# Nanobody replacements at the surface of a RelE/ParE family toxin

A lone tryptophan marks the binding site on the target, a type II toxin-antitoxin system RelE/ParE family toxin from Pseudomonadota. Around it, helices rich in leucine and charged residues meet an N-terminal strand.

Target sequence: MTYELAFVESALKEWRKLAAPLREQFKAKLRERLVRPHVPSARLHGLPDCYKIKLRAAGYRLVYQVDDKIVLVTVIAVGKRSKSDVYRAAEGRAKR

Starting nanobody (VHH) sequence: EVQLVESGGGLVQAGGSLRLSCVASGIFLGFDYMAWYRQPPGNERDWVATIKIRRIKYADSVKGRFTVSRDNAKNTLYLQMNSLEPEDTATYYCWDYIDDIWGQGTLVTVSS

A model of the two together, with the target as the first chain:
């Protein structure tokens, strides 16, 4: 089963500011997560059904939220990991 | 990077039908954020249809005549155009919202 992909508007804007190689790296990982989005080691505690994707060499993070009822993965934040900015953004955008 | 290539355009008489294809290549996450636009000769691009996740919306001028569908196994988005009118003459483009990528277009000419 492959989940559909959505972006909240603010995350789509952040996505478009990424350099193309970073977007390609994230797309490769998202392709895997759309098949199996619940990854325990990537879970963000304190946010319901949210998970992270890290590009370790580049220092970038992507946060997505999973809704199993509608089979949807929503990207809620994308950015460089700097003073928790991407995780703060995710906290304000996640559905409760 | 994603590349989009439209095809299926051509010359058709009024009242006829055509099916346009938009084939995606590269790492592609699916057709959840796509649009069809058209550019009549000498005019600006006009919106035709938007695909956003599970919702498809159509411009009033094409509603009921044009239908969007997709075949994810072939990485192809379709625009079925029925009951064509001379005013539908344009170069038709598909657009990927995710990466802001346009195809190069396919020309549709509808003669009276």
């Amino acid at each position: 089963m492959t989940y559909e992909l959505a972006f909240v508007e603010s995350a789509l804007k952040e996505w478009r500011k990424l350099a193309a190689p970073l977007r390609e790296q994230f797309k490769a990982k998202l392709r895997e997560r759309l098949v199996r989005p619940h990854v325990p080691s990537a879970r963000l505690h304190g946010l319901p059904d949210c998970y992270k994707i890290k590009l370790r060499a580049a220092g970038y993070r992507l946060v997505y939220q999973v809704d199993d009822k509608i089979v949807l993965v929503t990207v809620i934040a994308v950015g460089k990991r700097s003073k928790s900015d991407v995780y703060r953004a995710a906290e304000g955008r996640a559905k409760r | 990077e994603v590349q989009l290539v439209e095809s299926g355009g051509g010359l058709v008489q009024a009242g006829g039908s055509l099916r346009l294809s938009c084939v995606a290549s590269g790492i592609f996450l699916g057709f959840d954020y796509m649009a069809w636009y058209r550019q009549p000769p000498g005019n600006e691009r006009d919106w035709v249809a938007t695909i956003k996740i599970r919702r498809i919306k159509y411009a009033d001028s094409v509603k009921g005549r044009f239908t969007v569908s997709r075949d994810n196994a072939k990485n192809t988005l379709y625009l079925q155009m029925n009951s064509l009118e001379p005013e539908d003459t344009a170069t038709y483009y598909c657009w990927d919202y995710i990466d802001d990528i346009w195809g190069q277009g396919t020309l549709v000419t509808v003669s009276s």

All structures and binding effects described here are computed, not measured. Numbering is sequential along each chain and follows no antibody scheme. Every replacement is in the binder.

## CDR3 base and the CDR1 face

Variant W95D behaves in the model as a compromised binder relative to the starting design. Binder W95, at the base of CDR3, only grazes target R16, and aspartate makes no lasting target contact. So small a change explains little, although the tryptophan may support the nanobody's own structure.

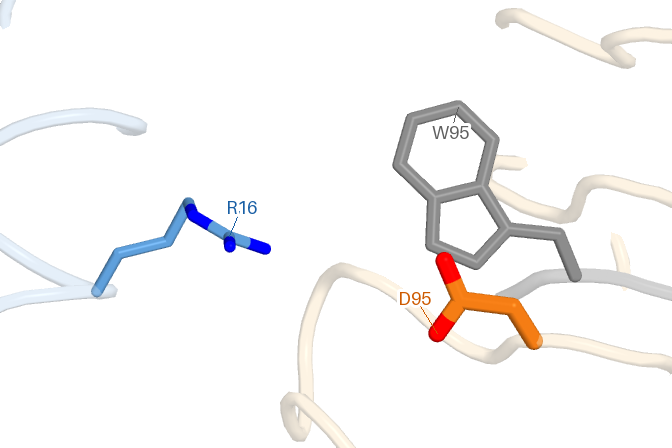
W95D beside target R16, with the old side chain in gray, the new one in orange and the target in blue. Each close-up shows one of several predicted models, with close polar atoms joined by dashes; only those that persist from model to model count as bonds in the text.

Against the target, the D32P variant is predicted to perform better than the starting design. In CDR1, D32 hydrogen-bonds to the backbone of target L5 but lies near the like charge of target E4. Proline only brushes L5, while binder I98 gains packing on target L12 and loses a backbone hydrogen bond to target W15. Relief of repulsion or a stiffer loop may help in this setting. D32P is carried forward.

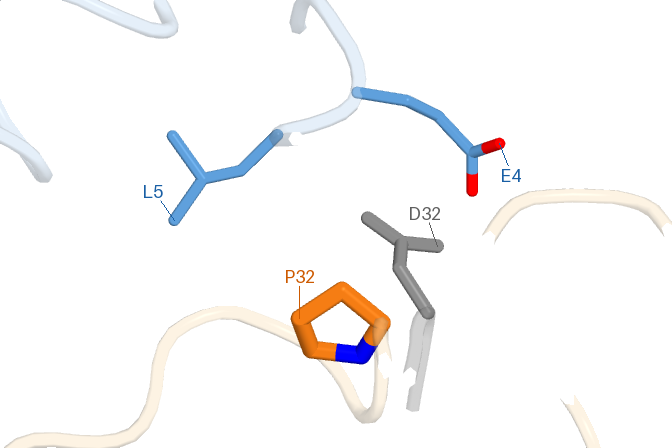
D32P with target E4 and L5.

Relative to the best design so far, L29F is expected to bind about the same. Leucine and phenylalanine at this CDR1 position both rest against target L5, K27, L30, R31 and L34. This patch of leucines and long basic side chains apparently accepts the ring without rewarding it, and binder L29 stays.

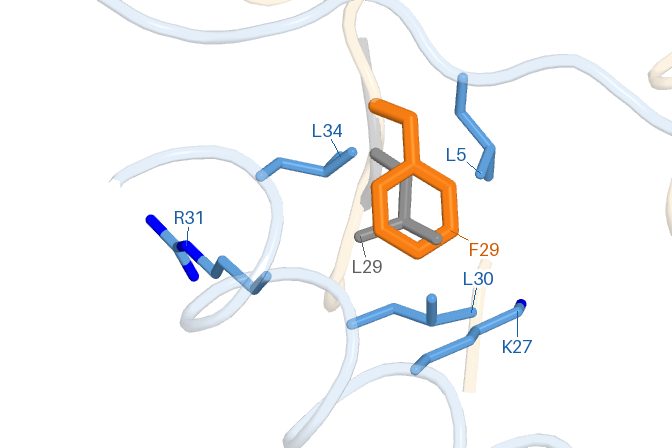
L29F with target L5, K27, L30, R31 and L34.

If the binder undergoes G26D, its complex is predicted to form less readily. Glycine at this CDR1 position has no persistent contact, whereas aspartate forms a salt bridge with target R31 but approaches acidic target E24. Binder F28 gains packing on target L5, K27 and L30 as binder I27 and L29 lose contacts. Repulsion and loop rearrangement may outweigh the new bridge, and the mutant is dropped.

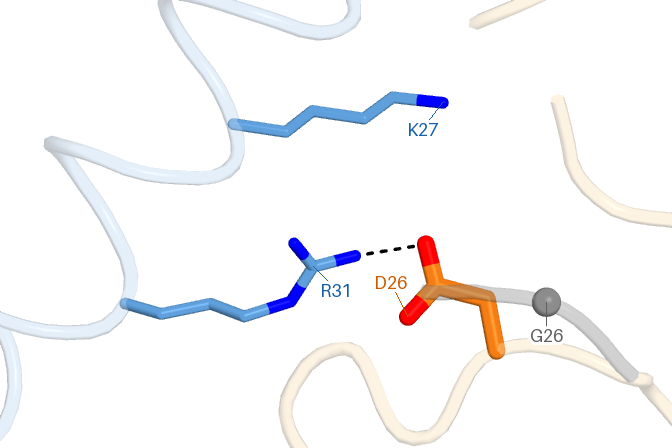
G26D with target K27 and R31, the old binder superposed on the new pose.

## CDR3 and its CDR1 neighbours

Applied to this binder, I27R+Y33L+I98W+D99E is predicted to be severely detrimental. No reliable pose emerges, so the new contacts are unknown. Beforehand, binder I27 lies against target K27 and A28, and binder Y33 hydrogen-bonds to the backbone of target F7. In CDR3, I98 nestles against target F7, L12 and W15, while D99 pairs with target R23 and K27. Larger side chains might disturb that fit, but no single replacement can be blamed.

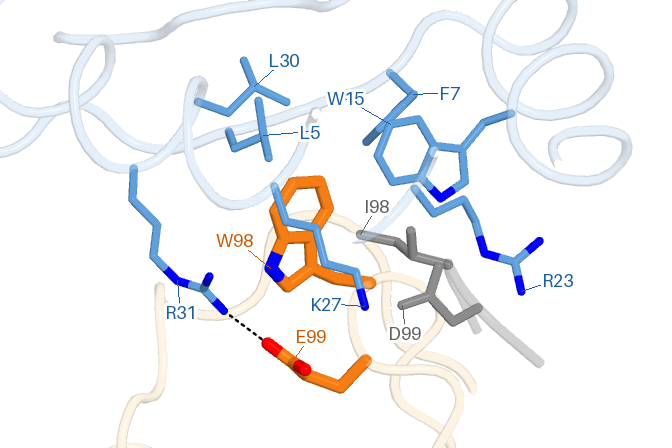
I98W+D99E with target L5, F7, W15, R23, K27, L30 and R31.

Variant Y97V is modelled as roughly equivalent to the best design so far. In CDR3, valine keeps the backbone hydrogen bond to target R16 but gives up the tyrosine's packing on target L12. Binder P32 settles against target L5, possibly compensating. The replacement is not retained.

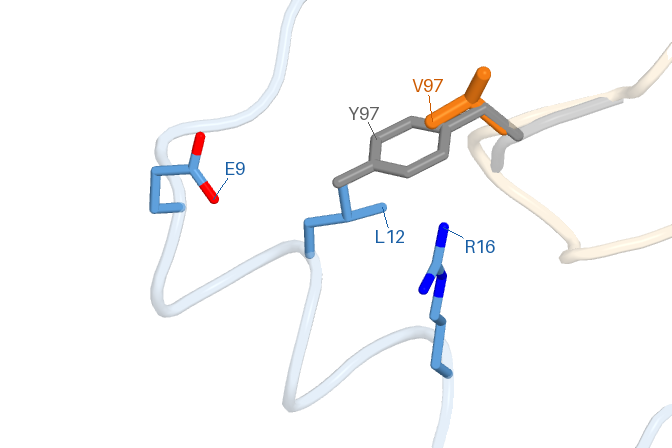
Y97V with target E9, L12 and R16.

Against the target, Y97F is computed to perform worse than the best design so far. Phenylalanine likewise keeps the bond to target R16 and loses target L12. Because valine loses the same contact at no net cost, that loss alone does not explain the outcome.

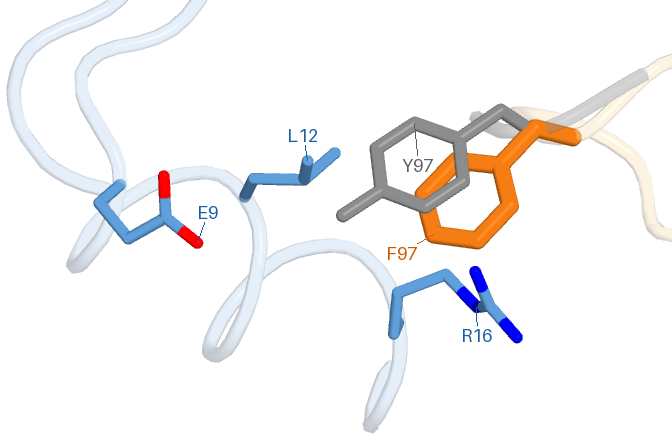
Y97F with target E9, L12 and R16.

Relative to the best design so far, F28P+L29Y+Y33D+D99S is expected to bind far worse. The mutant cannot be placed with confidence. Binder F28 previously only skims target R31, but binder L29 covers the leucine patch, Y33 contacts target A6 and L12, and D99 supplies salt bridges. Losing nonpolar packing and charge pairing together is a plausible cause. The best design still carries only D32P.

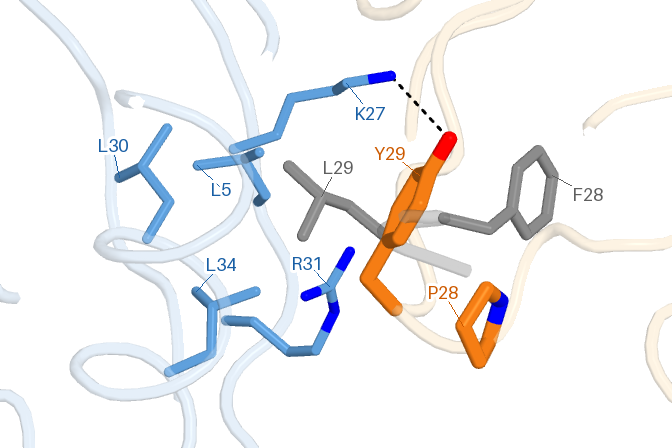
L29Y+F28P with target L5, K27, L30, R31 and L34.

## The N-terminal strand and the leucine patch

If the binder undergoes F28D+K52R, its complex is predicted to form far more readily. In place of the phenylalanine's glancing contact, binder D28 forms a salt bridge with target R31 and a backbone hydrogen bond to target E24. In CDR2, K52 scarcely reaches target E9, whereas R52 packs and pairs with target E4 and hydrogen-bonds to the backbone of target L5.

The pose also shifts. Binder I53 meets target T2 and E4, and binder F31 takes over the leucine patch from L29. Complementary charges on helix and strand may favor this arrangement, although the two contributions cannot be separated. Both replacements are carried forward.

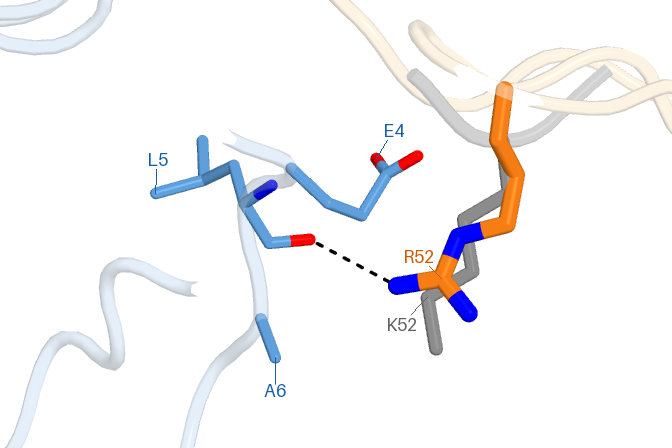
K52R with target E4, L5 and A6, the old binder superposed on the new pose.

Applied to this new design, F31I+D100N is predicted to be strongly detrimental. Before the change, binder F31 lies against target L5, K27, L30, R31 and L34, and D100 in CDR3 forms a salt bridge with target R16. The mutant shrinks one side chain and neutralizes the other, and it yields no trustworthy pose.

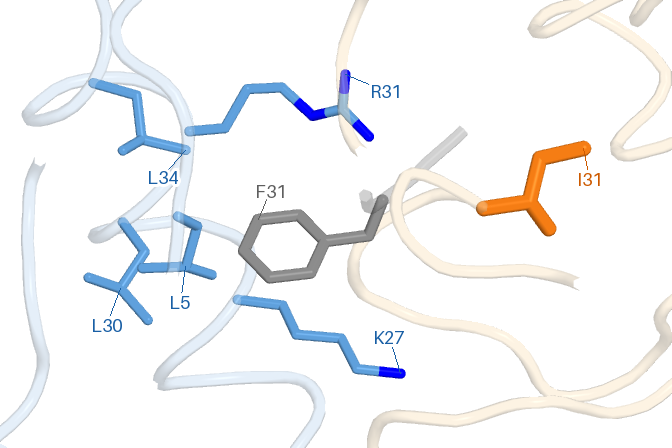
F31I with target L5, K27, L30, R31 and L34, the double mutant superposed on the earlier design's pose.

Variant F31I, on its own, behaves in the model as a severely compromised binder. Its placement is again unresolved, even with binder D100 intact. In this version of CDR1, a smaller, β-branched side chain apparently cannot stand in for the ring on the leucine patch. Neither mutant is kept.

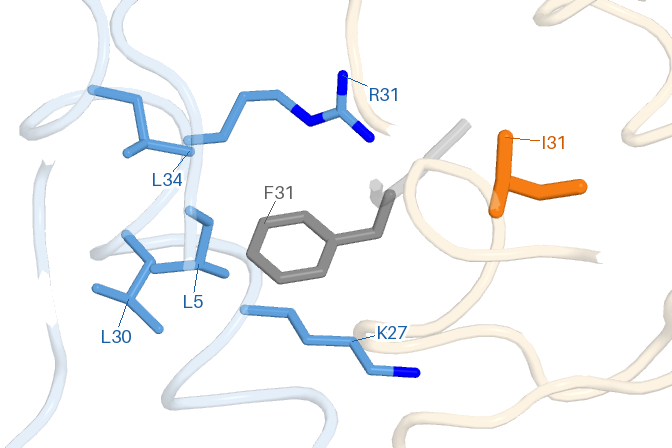
F31I alone with target L5, K27, L30, R31 and L34, superposed on the earlier design's pose.

Against the target, R52Y+I53E is computed to perform far worse than the best design so far. Binder R52 and I53 previously hold the target strand at T2, E4 and L5, and no dependable pose remains. Removing a positive charge while adding a negative one near target E4 probably suits this strand poorly.

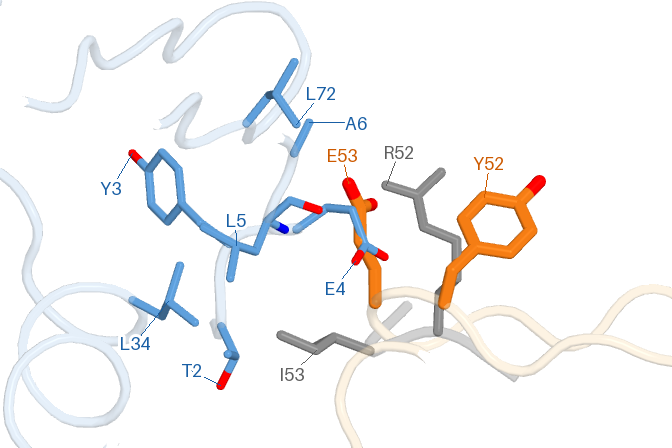
I53E+R52Y with target T2, Y3, E4, L5, A6, L34 and L72, superposed on the earlier design's pose.

## CDR1 and CDR3 along the helices

Relative to the best design so far, D28E+F31L+Y97R+D100T is expected to bind far worse. Its contacts cannot be assigned reliably. The replacements lengthen the acid paired with target R31, remove the ring from the leucine patch, and add a positive charge near target R16 while deleting its acidic partner. Any of these could contribute.

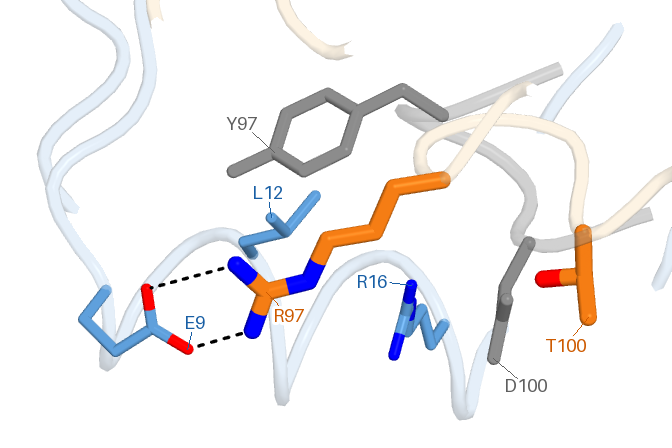
Y97R+D100T with target E9, L12 and R16.

If the binder undergoes I27L+I53M+D99F+I101F, its complex is predicted to form far less readily. Beforehand, binder I27 and I53 touch target E24 and T2 respectively, while binder I101 has no stable contact. Phenylalanine cannot reproduce the hydrogen bond from binder D99 to target W15, or its salt bridges with target R23 and K27. That loss is a candidate cause, but it is not isolated and the pose is uncertain.

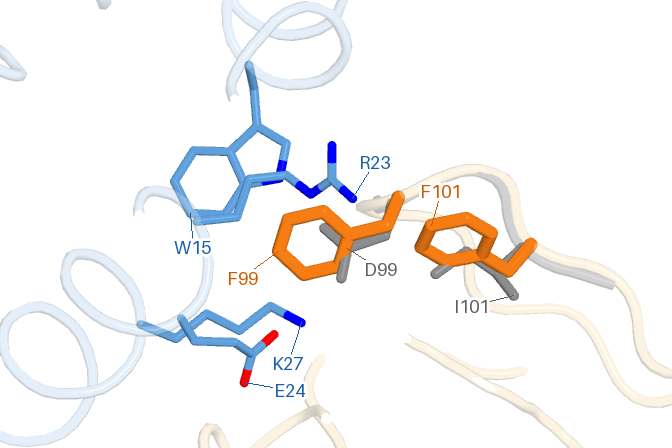
D99F+I101F with target W15, R23, E24 and K27, superposed on the earlier design's pose.

Applied to the same design, I27H+F31Y is predicted to be highly detrimental. Histidine preserves the isoleucine's contact with target E24, but tyrosine retains only target R31 and L34, losing L5, K27 and L30. Binder R54 also changes partners, gaining a salt bridge with target E4. The tyrosine hydroxyl may be hard to bury in the patch, although histidine could share responsibility. The mutant is dropped.

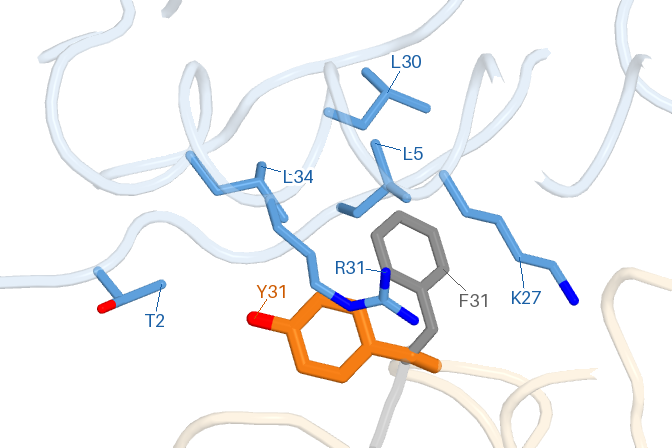
F31Y with target T2, L5, K27, L30, R31 and L34.

Variant L29I+F31I+P32D+D100N behaves in the model as an improved binder. Binder position 29 has no steady contact before or after, and I31 keeps the phenylalanine's partners except target L30. Where proline rested on target L5, the restored binder D32 forms a salt bridge with target K27. Binder N100 still lies against target R16, without the salt bridge. Elsewhere, binder D28 gains a backbone hydrogen bond to target K27, and binder I98 gains packing on target L12.

Because F31I+D100N fares so poorly on the same background, L29I, P32D or both must change its effect. One inference is that the shifted pose gives aspartate a favorable partner, while removing proline lets the loop accommodate isoleucine. All four replacements are kept.

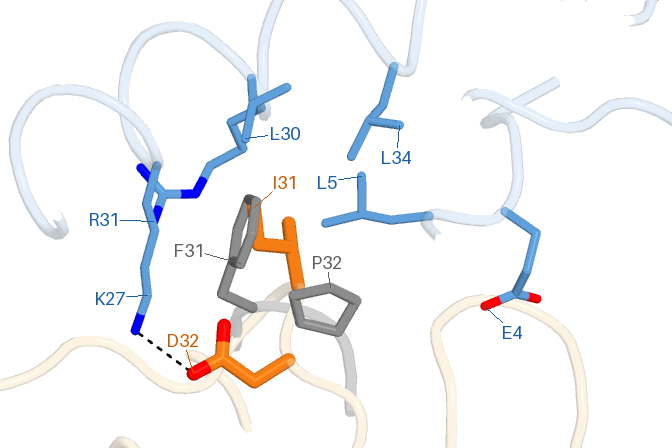
F31I+P32D with target E4, L5, K27, L30, R31 and L34.

## The whole interface

The best design overall is F28D+L29I+F31I+K52R+D100N, with position 32 back at its original aspartate. Its interface is modelled confidently, and it is predicted to bind far better than the start.

Final sequence: EVQLVESGGGLVQAGGSLRLSCVASGIDIGIDYMAWYRQPPGNERDWVATIRIRRIKYADSVKGRFTVSRDNAKNTLYLQMNSLEPEDTATYYCWDYIDNIWGQGTLVTVSS

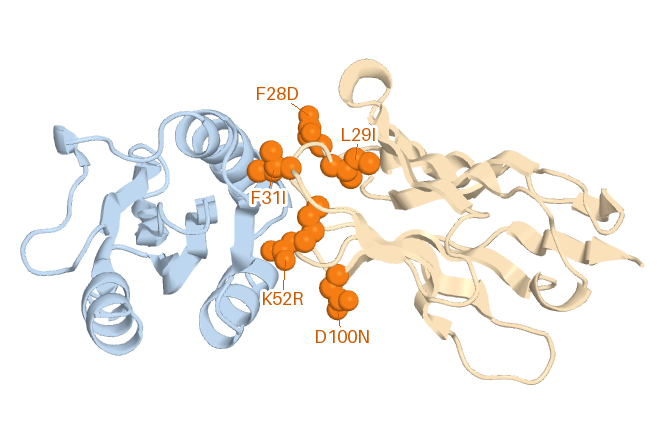
The final complex, with the target in pale blue, the binder in pale orange and side chains that differ from the start as orange spheres.

The predictions favor nonpolar contacts bordered by matched charges. In CDR1, this means a hydrophobic residue at 31 on the leucine patch, with aspartates at 28 and 32 facing target R31 and K27. In CDR2, it means arginine at 52 beside target E4, with binder residues 53 to 55 making backbone hydrogen bonds to that strand. The favored designs also retain binder I98 against target F7, L12 and W15, and binder D99 against target W15, R23 and K27, although neither position is varied alone.

The predictions disfavor aspartate at binder 26 or 95 and phenylalanine at 97, along with combinations that make CDR2 more acidic, replace D99 or put tyrosine at 31. Preferences within CDR1 depend on the neighbours: isoleucine at 31 is favored alongside I29, D32 and N100, but strongly disfavored alongside L29 and P32.